Mutations in a minibinder against a DinB-like protein

The target was a DinB-like domain-containing protein from Chloroflexota.

Target sequence: MSDKDILIVIEQFQKSHEALLDSLGEVEPKEAFEGSQWSISDVLIHLNLSKFIDALEKIVSQESLMLPKYETLEVAFQSYISEIKINHERLIELLQRIPSDMLDKKVTECNPENNYPALTLLDLLKRMSKHEFVHAQQIVNTLTEVRNKD

Starting binder: SLGGMTLEEVLRILSPFFREEQEELRERLRQAVENGRMTEQQGREEMADLLDQQAFIYVLVPMRYQ

Modelled complex:
């Protein structure tokens, strides 16, 4: 049962990833940086786990944290997409290695300041598996908004 | 190289960084709700999204250190 639960979660991650990539297929690079406070590029940066992993490695090595700067919007947009694809593959590999007996363990504690509940690992994975799907709709809506301003 | 740091030590280094991200997002969301750009429920969902992501990094850290 626990092994089937992780397979279902992996399938949801994959479906969400495909929805995200579909939402980006019509986006021009300039459009990804337009908008008020929630540009498409901001969504991609938010979704990109390698940003946190890179920050972790730099903090641990005592290096300065610096966000990458790219030469053009076109390169930046494509780099964000490439990072999301690479991190998706890495994530799927890591998920397949999670021991079944870890799924019921609590991995968060209740945080009243932020209205955040205590979650098991399985609960957290189910929530994370839908992140890209939820944001895929946000990207579609933002693209419509950007194009209607003209 | 991790230089012999324990998982607890790494997580202790991450906590101020994650707290700063939470505070920055909270202020941004407060302004967006106040300005009518999003509902309070949408703001809570965005904060939960960040907290889920930070918790997920804590899950991934042991795997990366091994």
């Amino acid at each position: 049962m626990s092994d089937k639960d992780i397979l279902i979660v992996i399938e949801q991650f994959q479906k969400s990833h495909e929805a995200l990539l579909d939402s980006l297929g019509e986006v021009e690079p300039k459009e990804a940086f337009e908008g008020s406070q929630w540009s498409i590029s901001d969504v991609l940066i938010h979704l990109n786990l390698s940003k946190f992993i890179d920050a972790l490695e730099k903090i641990v090595s005592q290096e300065s944290l610096m966000l990458p700067k790219y030469e053009t919007l076109e390169v930046a947009f494509q780099s964000y997409i490439s990072e999301i694809k690479i991190n998706h593959e890495r994530l799927i590999e890591l998920l397949q290695r999670i021991p079944s007996d870890m799924l019921d363990k609590k991995v968060t504690e209740c945080n009243p300041e932020n209205n955040y509940p205590a979650l098991t690992l399985l609960d957290l994975l189910k929530r994370m598996s839908k992140h890209e799907f939820v944001h895929a709709q946000q990207i579609v809506n933002t693209l419509t908004e950007v194009r209607n301003k003209d | 190289s991790l230089g012999g740091m324990t998982l607890e030590e790494v997580l202790r280094i991450l906590s101020p960084f994650f707290r700063e991200e939470q505070e920055e997002l909270r202020e941004r969301l407060r302004q967006a709700v106040e300005n009518g750009r999003m509902t309070e429920q949408q703001g809570r969902e965005e904060m939960a999204d960040l907290l889920d992501q930070q918790a997920f990094i804590y899950v991934l850290v042991p795997m990366r250190y091994q």

Both the structures and the effects on binding were computed, not determined by experiment.

The first variant, L29F+R37N, changed the binder's Leu29 in helix 1 and Arg37 in the following loop, neither in steady contact with the target. The predicted verdict was strongly destabilizing for binding. The variant could not be placed reliably on the target, which the old contacts did not explain. The starting binder remained the baseline, the best design so far.

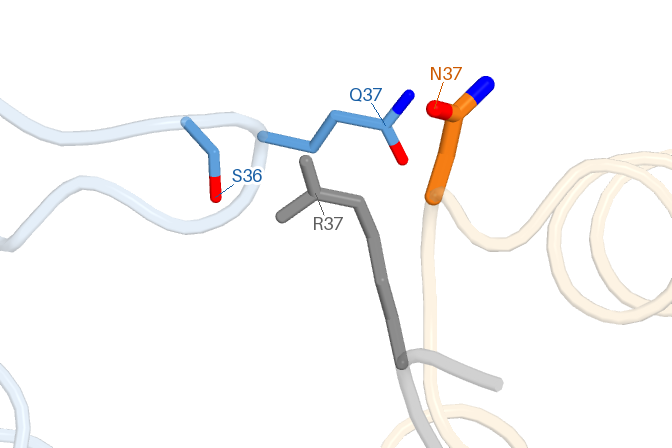
R37N overlaid on the baseline pose near target Ser36 and Gln37, with the old side chain gray, the new one orange and target residues blue. Here and below, any dashes link polar atoms that lie close in one sampled model; only those that persist from model to model count as bonds in the text.

A55N altered a helix 2 alanine that rested on target Leu124. Swapped into the baseline, it severely impaired predicted binding. No dependable pose emerged, perhaps because a larger, polar amide fitted poorly against the leucine.

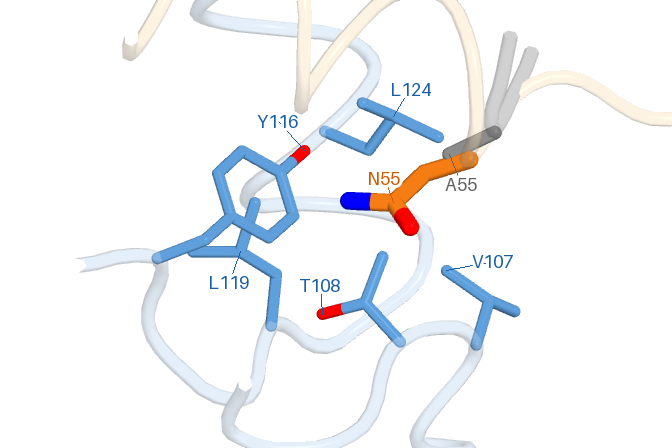
A55N overlaid on the baseline pose near target Tyr116, Leu119 and Leu124.

L2W+D52L changed the binder's Leu2, a loop residue on target Val60, and Asp52 in helix 2, which hydrogen-bonded to target Tyr116, touched Leu124 and formed a salt bridge with Arg127. The pair was expected to lower affinity sharply. The complex became uncertain. Leucine cannot make the aspartate's polar bonds, a plausible cause, though the tryptophan may have contributed.

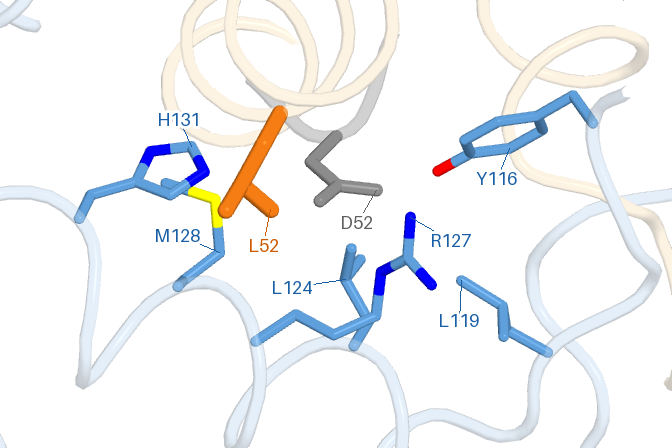
D52L overlaid on the baseline pose near target Tyr116, Leu124 and Arg127.

M5W+L50I+D52W replaced the same aspartate, along with the binder's Met5, a loop residue on target Val60, and its Leu50 in helix 2, which had no steady partner. The computed verdict was heavily destabilizing for binding. No reliable placement was found, and a bulky, uncharged ring facing target Arg127 was one possible reason.

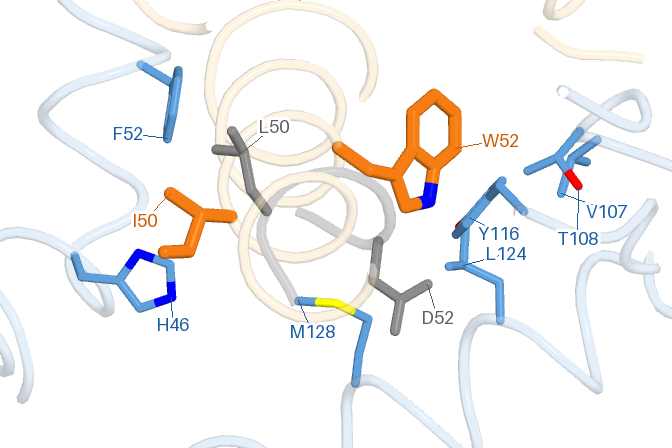
D52W and L50I overlaid on the baseline pose near target His46, Phe52 and Tyr116.

L60F+Y65Q lay in helix 2, where Leu60 grazed target Leu49 and Leu94 and the binder's Tyr65 made no lasting contact. Introduced into the baseline, the change impaired modelled binding. The new ring reached target Leu91 and Leu94, but binder Val10 left target Leu56 and binder Asp52 lost its backbone hydrogen bond to target Tyr116. The added bulk may have disturbed the fit elsewhere.

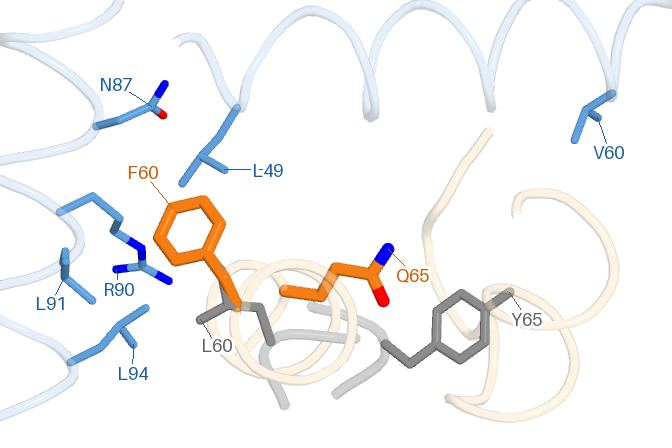
L60F and Y65Q with target Leu49, Leu91 and Leu94.

E46T+D49S+I57V changed three helix 2 residues: Glu46, with no steady contact; Asp49, hydrogen-bonded to target His46 and His131; and Ile57, against target Phe52. It was expected to lower affinity greatly. Without a trustworthy pose, no single mutation could be blamed.

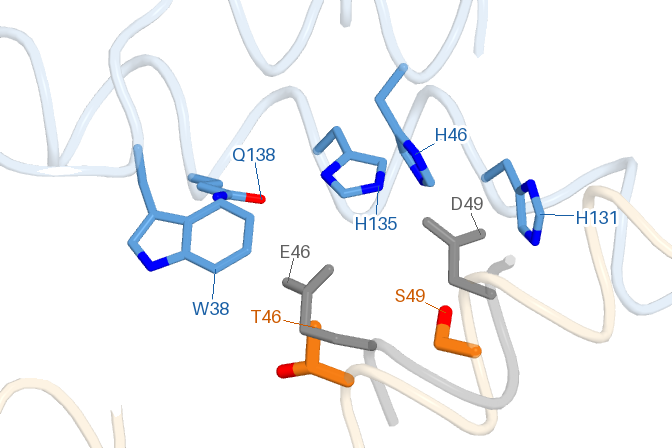
D49S and E46T overlaid on the baseline pose near target Trp38, His46 and His131.

M5K+Q53M replaced the loop methionine on target Val60 and a helix 2 glutamine bonded to the backbone of target His46. The predicted verdict was stabilizing for binding, and this variant became the baseline. Binder Lys5 still touched target Val60, while binder Met53 only brushed target His46, Leu49 and Met128. Some packing was lost elsewhere, so the contacts did not readily explain the gain.

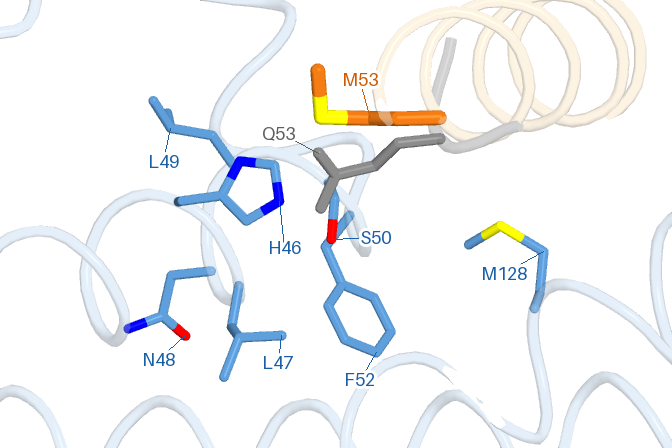
Q53M with target His46, Leu49 and Met128.

F56L shrank a helix 2 residue lodged among target Leu91, Leu124, Leu125 and Met128. Swapped into the baseline, it boosted predicted binding and was carried forward. The leucine kept only target Met128, and the binder shifted. Its Gly3 backbone bonded to target Gln62 and its Phe18 regained target Phe52, although its Arg26 lost a salt bridge to target Glu113. The smaller side chain may have let the whole binder settle more favorably.

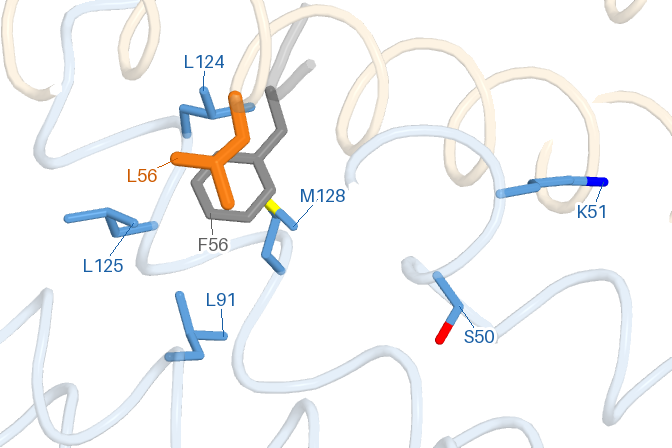
F56L with target Leu91, Leu124, Leu125 and Met128.

L25F+R28K+L56F restored that phenylalanine and changed two helix 1 residues: Leu25, on target Trp38, and Arg28, salt-bridged to target Asp42. It was expected to leave affinity about intact and was not kept. Binder Phe25 added target His46, binder Lys28 kept the salt bridge and reached target Trp38, and binder Phe56 regained target Leu91 and Leu125. Gains in helix 1 may have offset a cost at position 56.

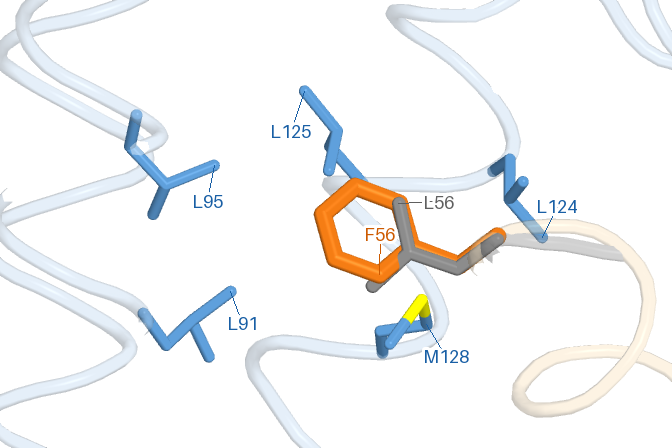
L56F with target Leu91, Leu125 and Met128.

L25F+R28K+E46T combined the same helix 1 mutations with one at binder Glu46, which by now lay against target Trp38 and hydrogen-bonded to His46 and His135. The computed verdict was stabilizing for binding, and all three entered the baseline. Binder Phe25 and Lys28 made the same contacts as in the previous variant, while Thr46 gave up the hydrogen bonds but stayed against target Trp38 and His46. Fuller packing around those two rings probably helped, though no mutation was tested alone.

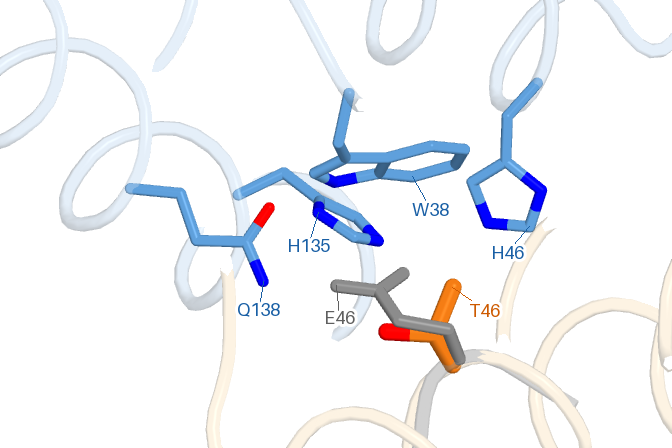
E46T with target Trp38, His46 and His135.

E21I+R26Y removed two charges from helix 1: Glu21, salt-bridged to target Lys51, and Arg26, hydrogen-bonded to target Asn114. Placed in the baseline, the pair impaired predicted binding. The isoleucine reached target Phe52, but the tyrosine found no steady partner. The new packing apparently did not repay the lost polar bonds.

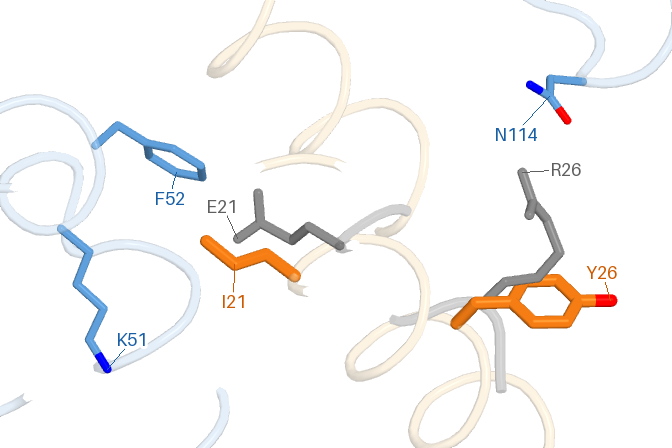
E21I and R26Y with target Lys51, Phe52 and Asn114.

L2F enlarged the binder's loop residue on target Val60. It was expected to leave affinity essentially unchanged, and the baseline stood. The ring also reached target Leu56, but extra contact so near the chain end seemed to matter little.

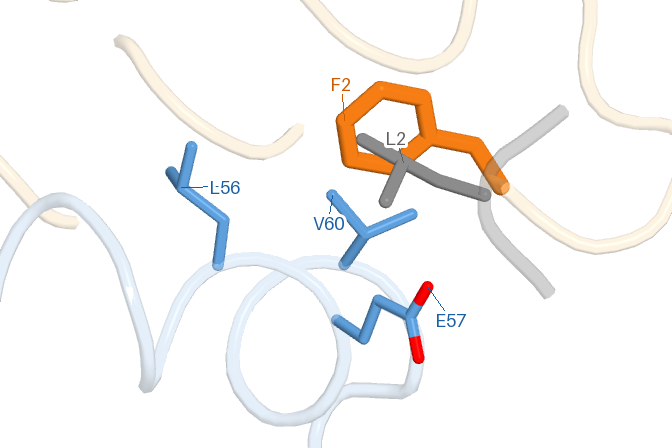
L2F with target Leu56, Glu57 and Val60.

A48D+L56F changed two helix 2 residues: Ala48, which skimmed target Tyr116 and Arg127, and Leu56, on target Met128. The modelled verdict was destabilizing for binding. The aspartate hardly reached target Arg127. The phenylalanine contacted a broad group of target leucines, yet binder Asp52 lost target Met128, as it had when this ring was last restored. Crowding by the ring was plausible, although the new charge may also have been costly.

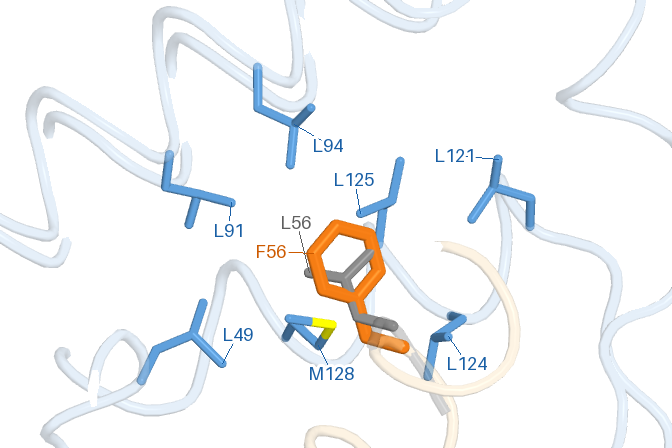
L56F with target Leu91, Leu94, Leu121, Leu124, Leu125 and Met128.

R26L+L51Q replaced the helix 1 arginine bonded to target Asn114 and a helix 2 leucine lying on target Asn114 and Tyr116. Swapped into the baseline, the change greatly impaired predicted binding. Neither new residue held target Asn114, though the glutamine still met Tyr116, and binder Asp52 lost its packing against target Arg127. Releasing this target loop may have loosened the neighboring contacts.

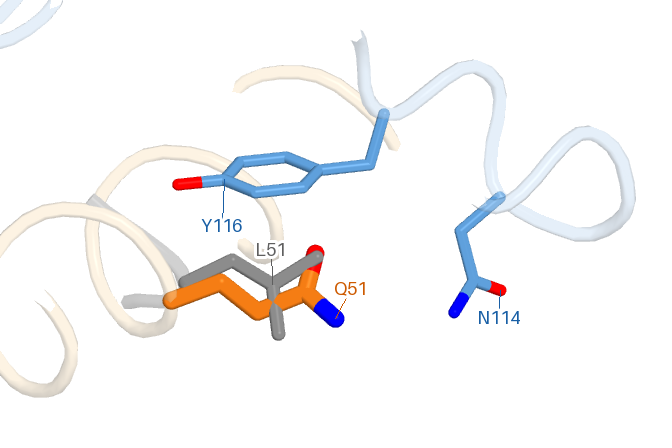
L51Q with target Asn114 and Tyr116.

E21Q+M53Q+I57A changed binder Glu21, paired with target Lys51; binder Met53, on target His46 and Leu49; and binder Ile57, on target Phe52 and Ile53. It was expected to leave affinity roughly intact and was not adopted. In the binder, Gln21 bonded to the backbone of target Leu49, Gln53 met target Ser50 and Met128, and Ala57 kept target Phe52. The new contacts may have balanced those lost.

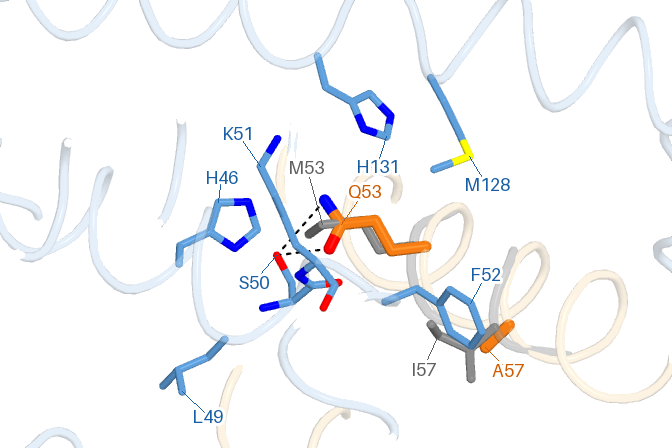
M53Q and I57A with target Ser50, Phe52 and Met128.

N35Q+D52Q+V61A altered Asn35 in helix 1, on target Gln37, and Val61 in helix 2, on target Leu56, together with binder Asp52, now bonded to target Tyr116, Arg127 and His131. The predicted verdict was strongly destabilizing for binding. No convincing complex formed. Glutamine can hydrogen-bond but is longer and uncharged, so loss of the salt bridge was a likely contributor.

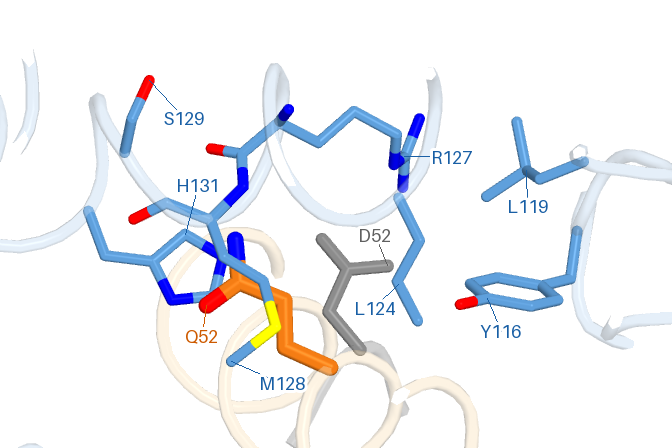
D52Q overlaid on the baseline pose near target Tyr116, Arg127 and His131.

K5M+R37S+D52L changed that aspartate and two binder loop residues: Lys5, on target Val60, and Arg37, which now bonded to the backbone of target Gln37 and paired with Glu145. Built into the baseline, the set severely impaired computed binding. The pose was unresolved, as in every variant lacking binder Asp52, although losing the arginine could also have mattered.

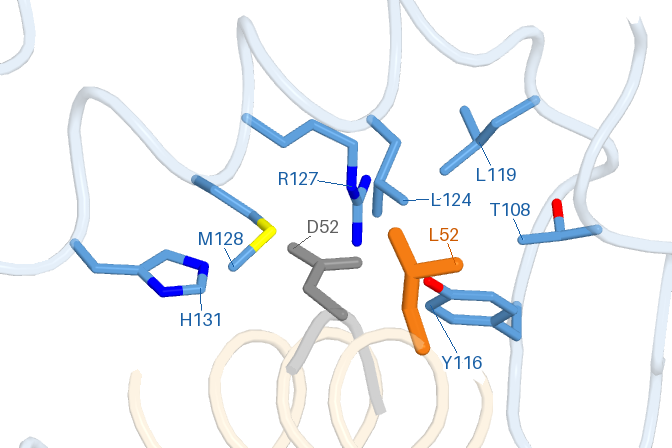
D52L overlaid on the baseline pose near target Tyr116, Arg127 and Met128.

D49S shortened a helix 2 residue hydrogen-bonded to target His131 and His135. It was expected to leave affinity about the same and was not kept. The serine bonded to target His46 and His131, suggesting that a small polar group sufficed here without a charge.

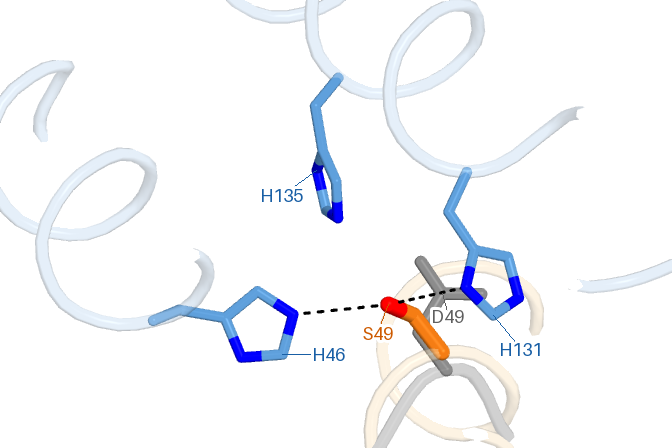
D49S with target His46, His131 and His135.

L14F+R37Q changed a helix 1 leucine on target Ile59 and the loop arginine that held target Gln37 and Glu145. The computed verdict was destabilizing for binding. The ring added target Ala55 and Leu56, and the glutamine bonded to target Ser36 and the backbone of Gln37 and Trp38. However, the salt bridge vanished and binder Phe17 left target Leu65, losses that may have outweighed the gains.

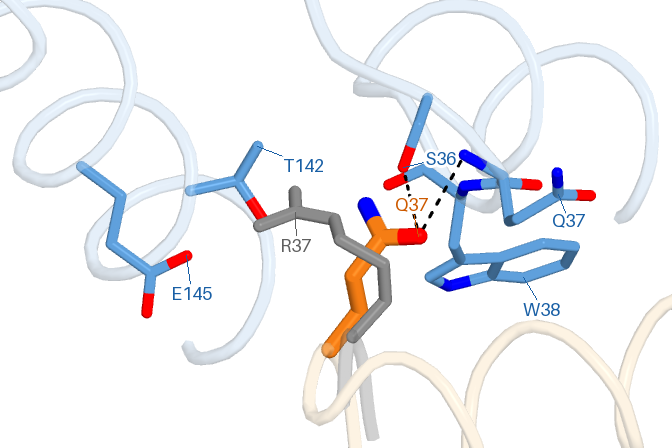
R37Q with target Ser36, Gln37, Trp38 and Glu145.

The best design carried M5K+L25F+R28K+E46T+Q53M+F56L. It had a confidently modelled interface and was predicted to bind far better than the starting binder.

Final binder: SLGGKTLEEVLRILSPFFREEQEEFREKLRQAVENGRMTEQQGRETMADLLDMQALIYVLVPMRYQ

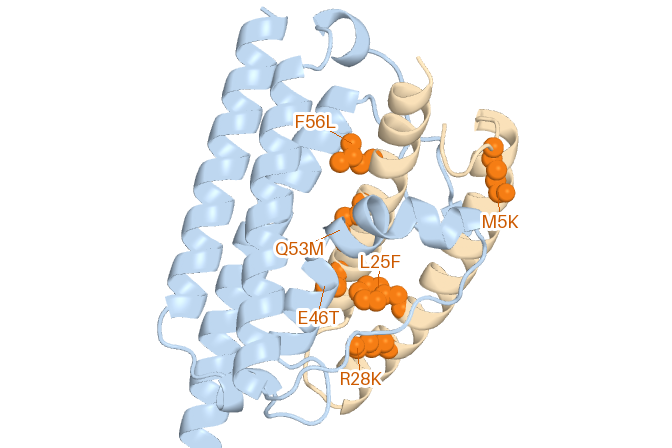
The final complex, with the target pale blue, the binder pale orange and side chains that differ from the start as orange spheres.

The predictions favored an interface built around the binder's helix 2, with aspartate at 52 facing target Tyr116, Arg127 and His131. Every variant that replaced it fared far worse, though none changed it alone. Nearby, they favored a small alanine at 55 against target Leu124, and leucine over phenylalanine at 56 and probably at 60. Binder Leu51 and Arg26 were best left together on target Asn114, while position 49 accepted aspartate or serine beside the target's histidines. Positions 53 and 57 tolerated change in one combination.

Elsewhere, the predictions favored binder Phe25, Lys28 and Thr46 as a set around target Trp38, Asp42 and His46, hydrophobic side chains at 2, 14 and 17 along target Ile59 and Val60, and, more tentatively, a polar residue at 21 near target Lys51 and arginine at 37 opposite target Glu145. The changes to avoid were trading the charged contacts for hydrophobic ones and adding bulk along the packed face of helix 2, where touching more of the target did not mean better predicted binding.